# A minibinder for a Lentisphaerota carboxymuconolactone decarboxylase-like domain-containing protein

Target sequence: MKNKTAKSCVATSDVIELVAIGASIASNCEPCFKYHFTQARKLGVSNEDIAKAVATAEMVKNAPDREIKKLARKYLGDVKVEKIVMTPCCFSSKSSGCCK

Starting binder sequence: SDDDGDITTIINVKTFLKVIANFLLNNKKLRKKLGKKGLKKFIKEAVDVTVSIGSFKLKSKKAKKKLKKAAKKILKKFDKEIDND

Predicted structure:
């Protein structure tokens, strides 16, 4: 493995470990993440770059959720939801103020 | 039984593969440094690592085969795109 000064150019081992970190997040593999985080740090990959790889994988995982939420916002506009819990009575025709 | 969690894993890993391969394909500095052949090899390495990690999480052998198949299709597509550039 390289132990030398990193060049300003792309380091292929660094990129592969960042990909592995992202794949670990995408697959929900905790032991994979722990291992590849350690390998990336040994190579001198910054926590900032690791966080970017994690965020990229999280974006991928959340894409279906984001798309359906976008659709809901398109149909509802920017209605602000103040309550975090819905109860059976909130599904009645008297939604406003129901169950507070 | 084993298919429910594996389906979600396969979808997420496949989408991640497409995103990563696309990022690497469009990296002009990497392409200059490696050339077409080198870029193909590097993308294959990134895909293989991703498949290895995804396969570690998959519970069924059927799901592991599905992921490998999908990865091969992704690689073939990107190899063609590199050759056409």
């Amino acid at each position: 493995m390289k132990n030398k000064t990193a060049k300003s150019c792309v380091a292929t081992s660094d990129v592969i470990e960042l990909v592995a970190i992202g794949a670990s997040i995408a697959s929900n593999c905790e032991p994979c993440f722990k291992y590849h985080f350690t390998q990336a740090r040994k190579l001198g990959v910054s926590n900032e770059d690791i966080a970017k790889a994690v965020a990229t994988a999280e974006m991928v995982k959340n894409a279906p959720d984001r798309e359906i939420k976008k659709l809901a916002r398109k149909y509802l506009g920017d209605v602000k939801v103040e309550k975090i819990v819905m109860t059976p009575c909130c599904f009645s025709s008297k939604s406003s103020g129901c169950c507070k | 039984s084993d298919d429910d969690g594996d389906i979600t894993t396969i979808i997420n890993v496949k989408t991640f593969l497409k995103v990563i391969a696309n990022f690497l394909l469009n990296n002009k500095k990497l392409r200059k440094k490696l050339g077409k052949k080198g870029l193909k090899k590097f993308i294959k390495e990134a895909v293989d690592v991703t498949v290895s990690i995804g396969s570690f999480k998959l519970k069924s052998k059927k799901a592991k085969k599905k992921l490998k198949k999908a990865a091969k299709k992704i690689l073939k597509k990107f190899d063609k795109e590199i050759d056409n550039d």

None of these binders was made or assayed; their structures and binding effects are computed predictions.

## Alanine 46 to glutamate and valine 49 to lysine

Placing Glu46 and Lys49 in the binder's third helix was predicted to destabilize the complex severely. Ala46 had rested on target Val19 and Val49 on target Ala20, but the variant had no reliable binding geometry. Long, charged side chains probably suited this nonpolar surface poorly, although neither swap could be blamed individually. The starting sequence remained the working design.

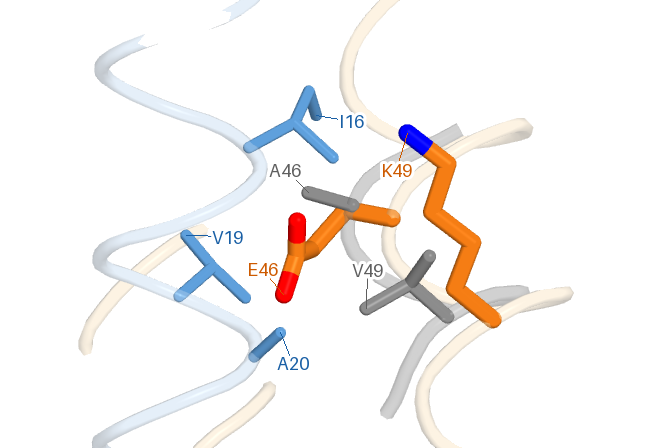
Alanine 46 to glutamate and valine 49 to lysine, overlaid on the earlier pose, with old side chains gray, new ones orange and target Ile16, Val19 and Ala20 blue. Throughout, dashed lines are the polar contacts of just the one model drawn; only those that persist from model to model count as bonds in the text.

## Glutamate 45 to lysine and alanine 46 to tryptophan

The variant carrying Lys45 and Trp46 underperformed badly in silico. These third-helix positions still met target Ile16 and Val19, respectively, but binder Phe42 lost its contact with target Thr12. A bulky indole may have wedged the surfaces apart, though the charge reversal could also have contributed.

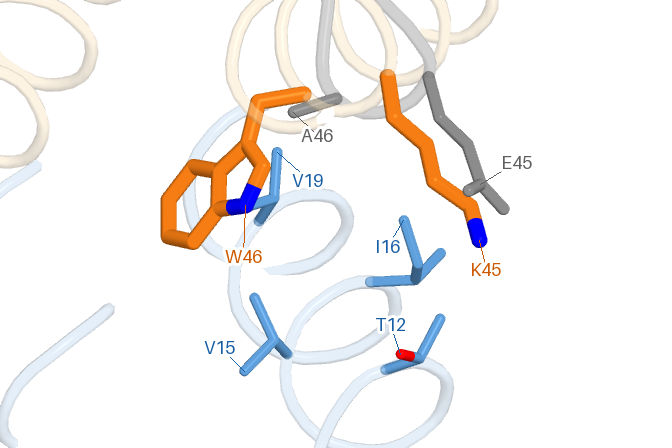
Glutamate 45 to lysine and alanine 46 to tryptophan, with target Thr12, Val15, Ile16 and Val19.

## Valine 13 to isoleucine

Isoleucine at position 13, in the first helix, left predicted binding essentially unchanged. It kept valine's contact with target Ser27 and also reached target Ala23, while binder Asn12 gained a hydrogen bond to the backbone of target Ala26. The added contacts brought no evident benefit, and Val13 stayed.

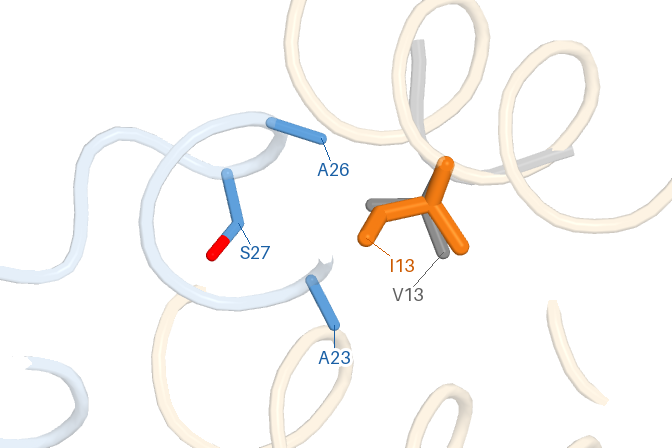
Valine 13 to isoleucine, beside target Ala23, Ala26 and Ser27.

## Phenylalanine 16 to serine

Swapping the first helix's Phe16 for serine was expected to hurt greatly. The ring had lain against target Gly22, Ala23, Ala26, Ala57 and Val60, whereas serine only grazed Ala26 and Val60. These mostly small residues appeared to leave room for a large hydrophobic group, which a short, polar side chain could not replace.

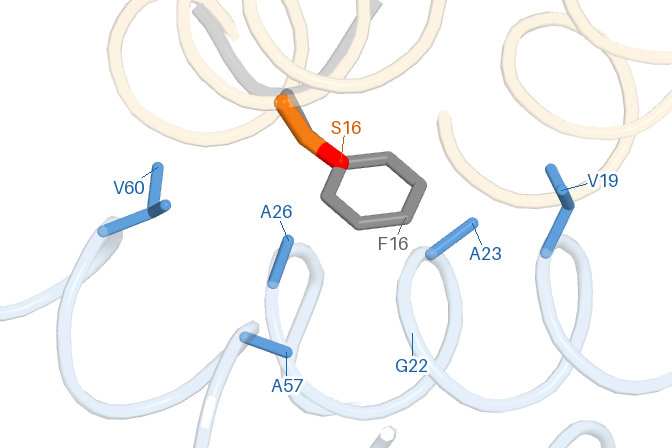
Phenylalanine 16 to serine, among target Gly22, Ala23, Ala26, Ala57 and Val60.

## Phenylalanine 23 to glutamine

With glutamine at position 23 of the first helix, the variant outperformed the working design in silico and replaced it. Both the old and new side chains merely brushed target Thr56, so the contacts did not explain the gain. A polar amide may simply have suited the interface's edge better than an aromatic ring.

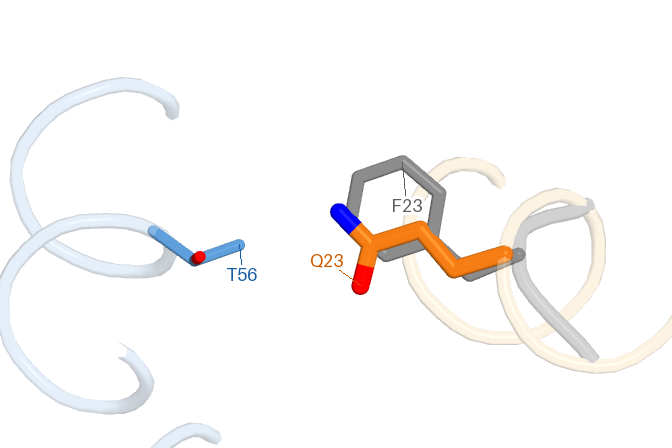
Phenylalanine 23 to glutamine, near target Thr56.

## Threonine 50 to asparagine and phenylalanine 56 to alanine

Together, Asn50 and Ala56 in the third helix were predicted to destabilize the complex strongly. Asparagine preserved threonine's contact with target Ala23, but alanine gave up the ring's packing against target Cys29 and Cys32. Uncovering those cysteines was a plausible cost, though it could not be separated from the effect of Asn50.

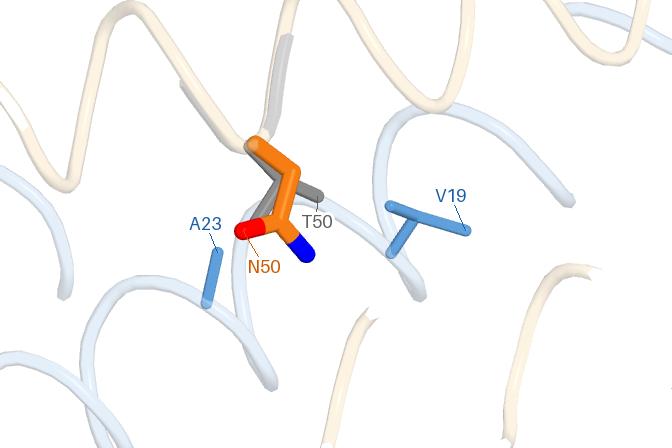
Threonine 50 to asparagine, with target Val19 and Ala23.

## Lysine 57 to glutamine

Replacing the third helix's Lys57 with glutamine made no appreciable difference in silico and was not adopted. Glutamine still lay against target Ser27 and Cys29 but lost lysine's packing and backbone hydrogen bond with target Asn28. Neither that bond nor the positive charge seemed essential.

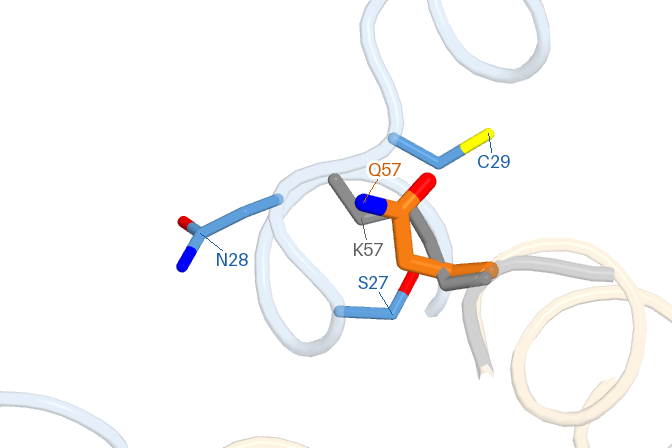
Lysine 57 to glutamine, beside target Ser27, Asn28 and Cys29.

## Glutamate 45 to glutamine

Glutamine at binder position 45 was predicted to be neutral, and the working design kept glutamate. Both residues leaned on target Ile16, suggesting that this contact used their shared hydrocarbon stem and had little need of a negative charge.

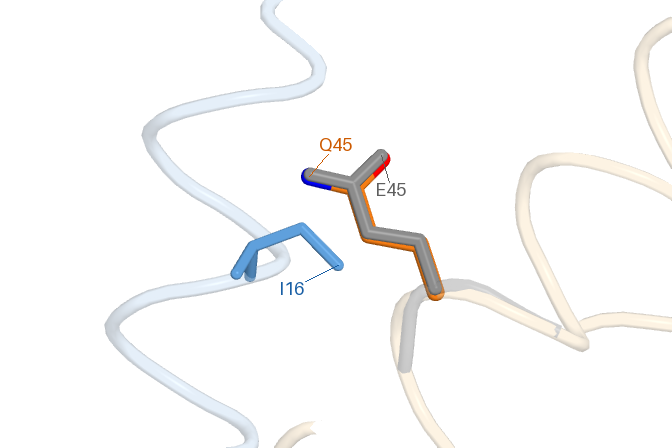
Glutamate 45 to glutamine, next to target Ile16.

## Valine 49 to alanine

Trimming binder Val49 to alanine was expected to hurt. Valine had sat against target Ala20, while alanine only skimmed target Ile16. Binder Ile53 gained a contact with target His36, but this apparently did not make up for the lost nonpolar bulk.

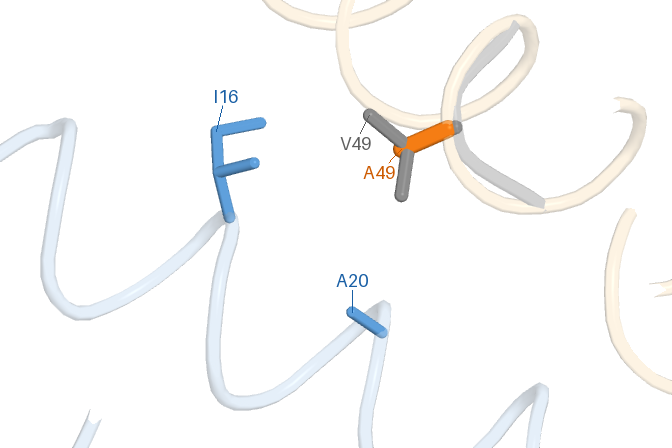
Valine 49 to alanine, with target Ile16 and Ala20.

## Phenylalanine 56 to leucine

The Leu56 variant roughly matched the working design in silico and was not carried forward. Where phenylalanine had covered target Cys29 and Cys32, leucine made only glancing contact with Cys32, and binder Lys57 lost its hydrogen bond to target Asn28. The aromatic ring therefore seemed dispensable, at least with a sizeable hydrophobic replacement.

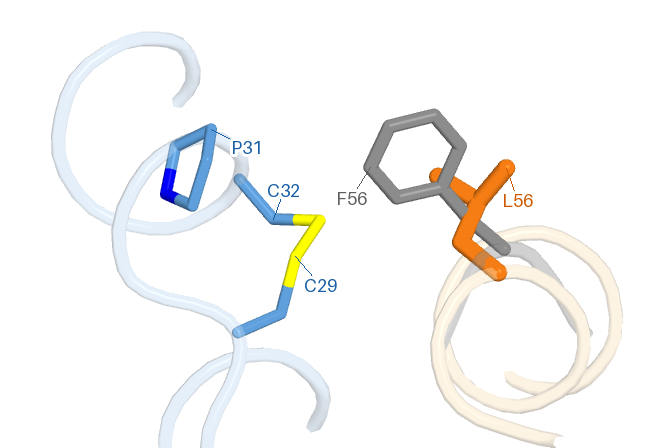
Phenylalanine 56 to leucine, near target Cys29, Pro31 and Cys32.

## Asparagine 12 to lysine and isoleucine 53 to threonine

Combining Lys12 in the first helix with Thr53 in the third was predicted to destabilize the complex greatly. Asn12 had contacted target Ala26 and Lys61, and Ile53 had nestled among target Ala20, Ala23 and Cys32. The variant could not be placed with confidence. Repulsion from target Lys61, a smaller and more polar residue in a nonpolar site, or both may have been responsible.

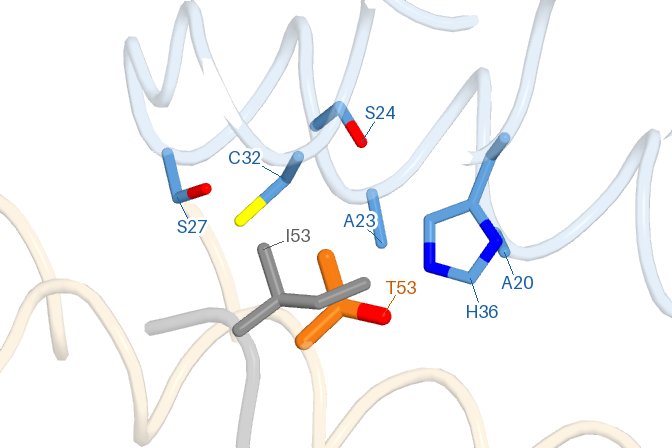
Isoleucine 53 to threonine, among target Ala20, Ala23, Ser24, Ser27, Cys32 and His36.

## Phenylalanine 16 to methionine and isoleucine 53 to leucine

A binder bearing Met16 and Leu53 underperformed by a wide margin in silico. The original residues had packed around target Ala23 from separate helices, and without them no dependable pose emerged. Both swaps preserved hydrophobicity, so shape probably mattered at one or both sites.

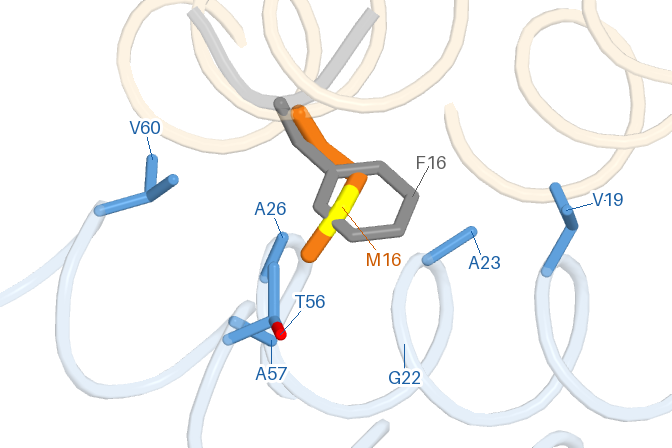
Phenylalanine 16 to methionine, overlaid on the earlier pose, with target Gly22, Ala23, Ala26, Ala57 and Val60.

## Leucine 30 to glutamine and glycine 54 to methionine

Introducing Gln30 in the second helix and Met54 in the third was expected to hurt substantially. Position 30 lost its faint contact with target Thr12, while methionine pressed against target Ser27, which glycine had scarcely reached. Binder Ile53 picked up target His36, and binder Asn12 parted from target Lys61. The added bulk may have shifted the binder, but neither swap was examined alone.

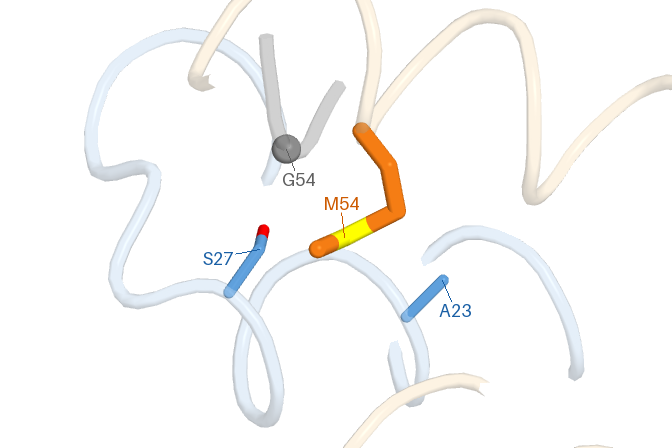
Glycine 54 to methionine, beside target Ala23 and Ser27.

## Glutamine 23 to phenylalanine and isoleucine 53 to phenylalanine

With phenylalanine at both 23 and 53, the binder underperformed sharply in silico. No trustworthy arrangement was found for the complex. Restoring Phe23 near target Thr56 undid the earlier gain, but the starting design had docked with that residue present. This implicated Phe53, whose ring was probably too large for isoleucine's place among target Ala20, Ala23 and Cys32.

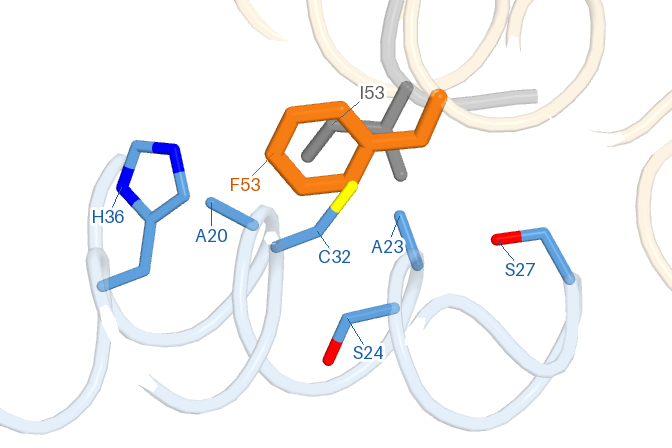
Isoleucine 53 to phenylalanine, with target Ala20, Ala23, Cys32 and His36.

## Phenylalanine 42 to leucine and lysine 57 to glutamine

The third-helix pair Leu42 and Gln57 was predicted to stabilize the complex, and both joined Gln23 in the working design. Leucine kept the ring's contacts with target Thr12, Val15 and Ile16. Glutamine met target Ser27 and Cys29 and this time retained the backbone hydrogen bond to Asn28, though not the packing against it. Binder Leu34 gained contact with target Thr12, while binder Val49 left target Ala20.

Because Gln57 alone had been neutral, the gain likely came from Leu42 or from the combination. The smaller leucine may have let the second helix settle closer to the target.

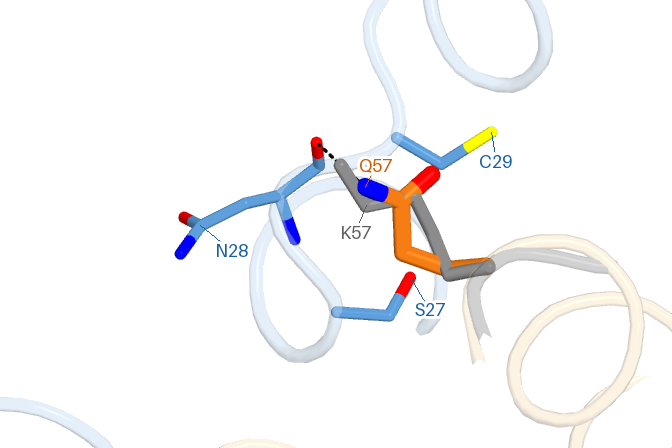
Lysine 57 to glutamine, with target Ser27, Asn28 and Cys29.

## Leucine 34 to lysine and alanine 46 to proline

Lys34 in the second helix and Pro46 in the third were together expected to hurt severely. Leu34 had touched target Thr12 and Ala46 target Val19, but the variant lacked a convincing bound structure. Proline may have distorted its helix, and lysine may have brought charge into a packed contact; their effects were not separated.

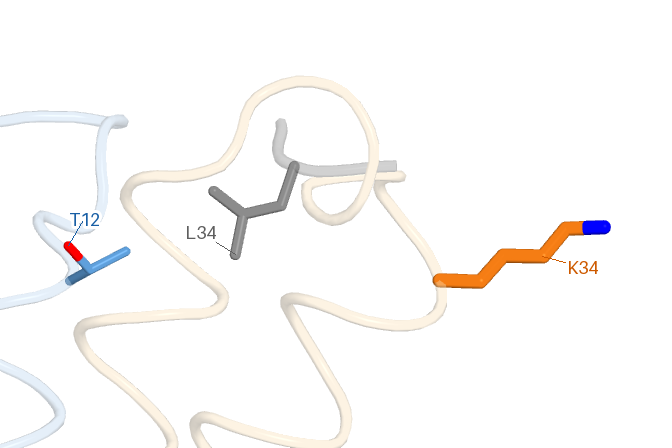
Leucine 34 to lysine, overlaid on the earlier pose near target Thr12.

## What the target wants from a binder

The best design in silico carried phenylalanine 23 to glutamine, phenylalanine 42 to leucine and lysine 57 to glutamine. It outperformed the starting binder, and its interface was modelled with confidence.

Final binder sequence: SDDDGDITTIINVKTFLKVIANQLLNNKKLRKKLGKKGLKKLIKEAVDVTVSIGSFQLKSKKAKKKLKKAAKKILKKFDKEIDND

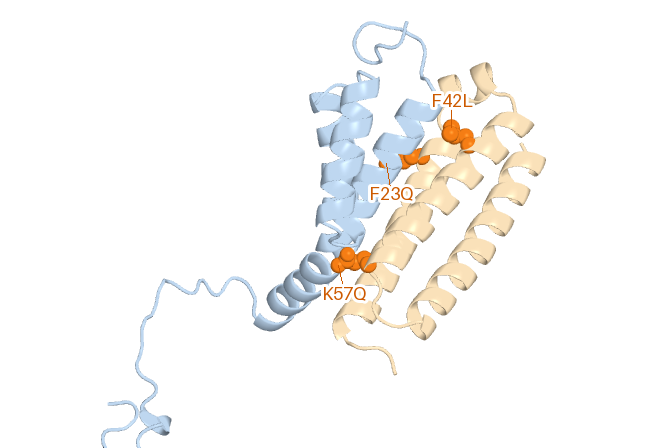
The whole final complex, with the target pale blue, the binder pale orange and the side chains that differ from the start as orange spheres.

The predictions favored closely fitted, mostly nonpolar packing by the binder's first and third helices. Position 16 called for a large hydrophobic group, with phenylalanine against target Gly22, Ala23, Ala26 and Ala57. Position 49 favored valine over alanine. Ile53, facing target Ala20, Ala23 and Cys32, and the small Ala46, facing target Val19, also appeared worth keeping, although they were only changed in paired swaps.

The periphery was more permissive. The models favored polar glutamine at binder position 23 and, alongside Gln57, leucine at 42. They accepted valine or isoleucine at 13, glutamate or glutamine at 45, phenylalanine or leucine at 56, and lysine or glutamine at 57. In the final model the second helix also took part, with Leu30 on target Val15, Leu34 on target Thr12 and Lys33 hydrogen-bonded to the backbone of target Val10.

The predictions argued against shrinking binder Phe16 or Val49. Less directly, paired swaps warned against reshaping Ile53, putting charge, bulk or proline at 46, adding charge at 49, or enlarging Gly54.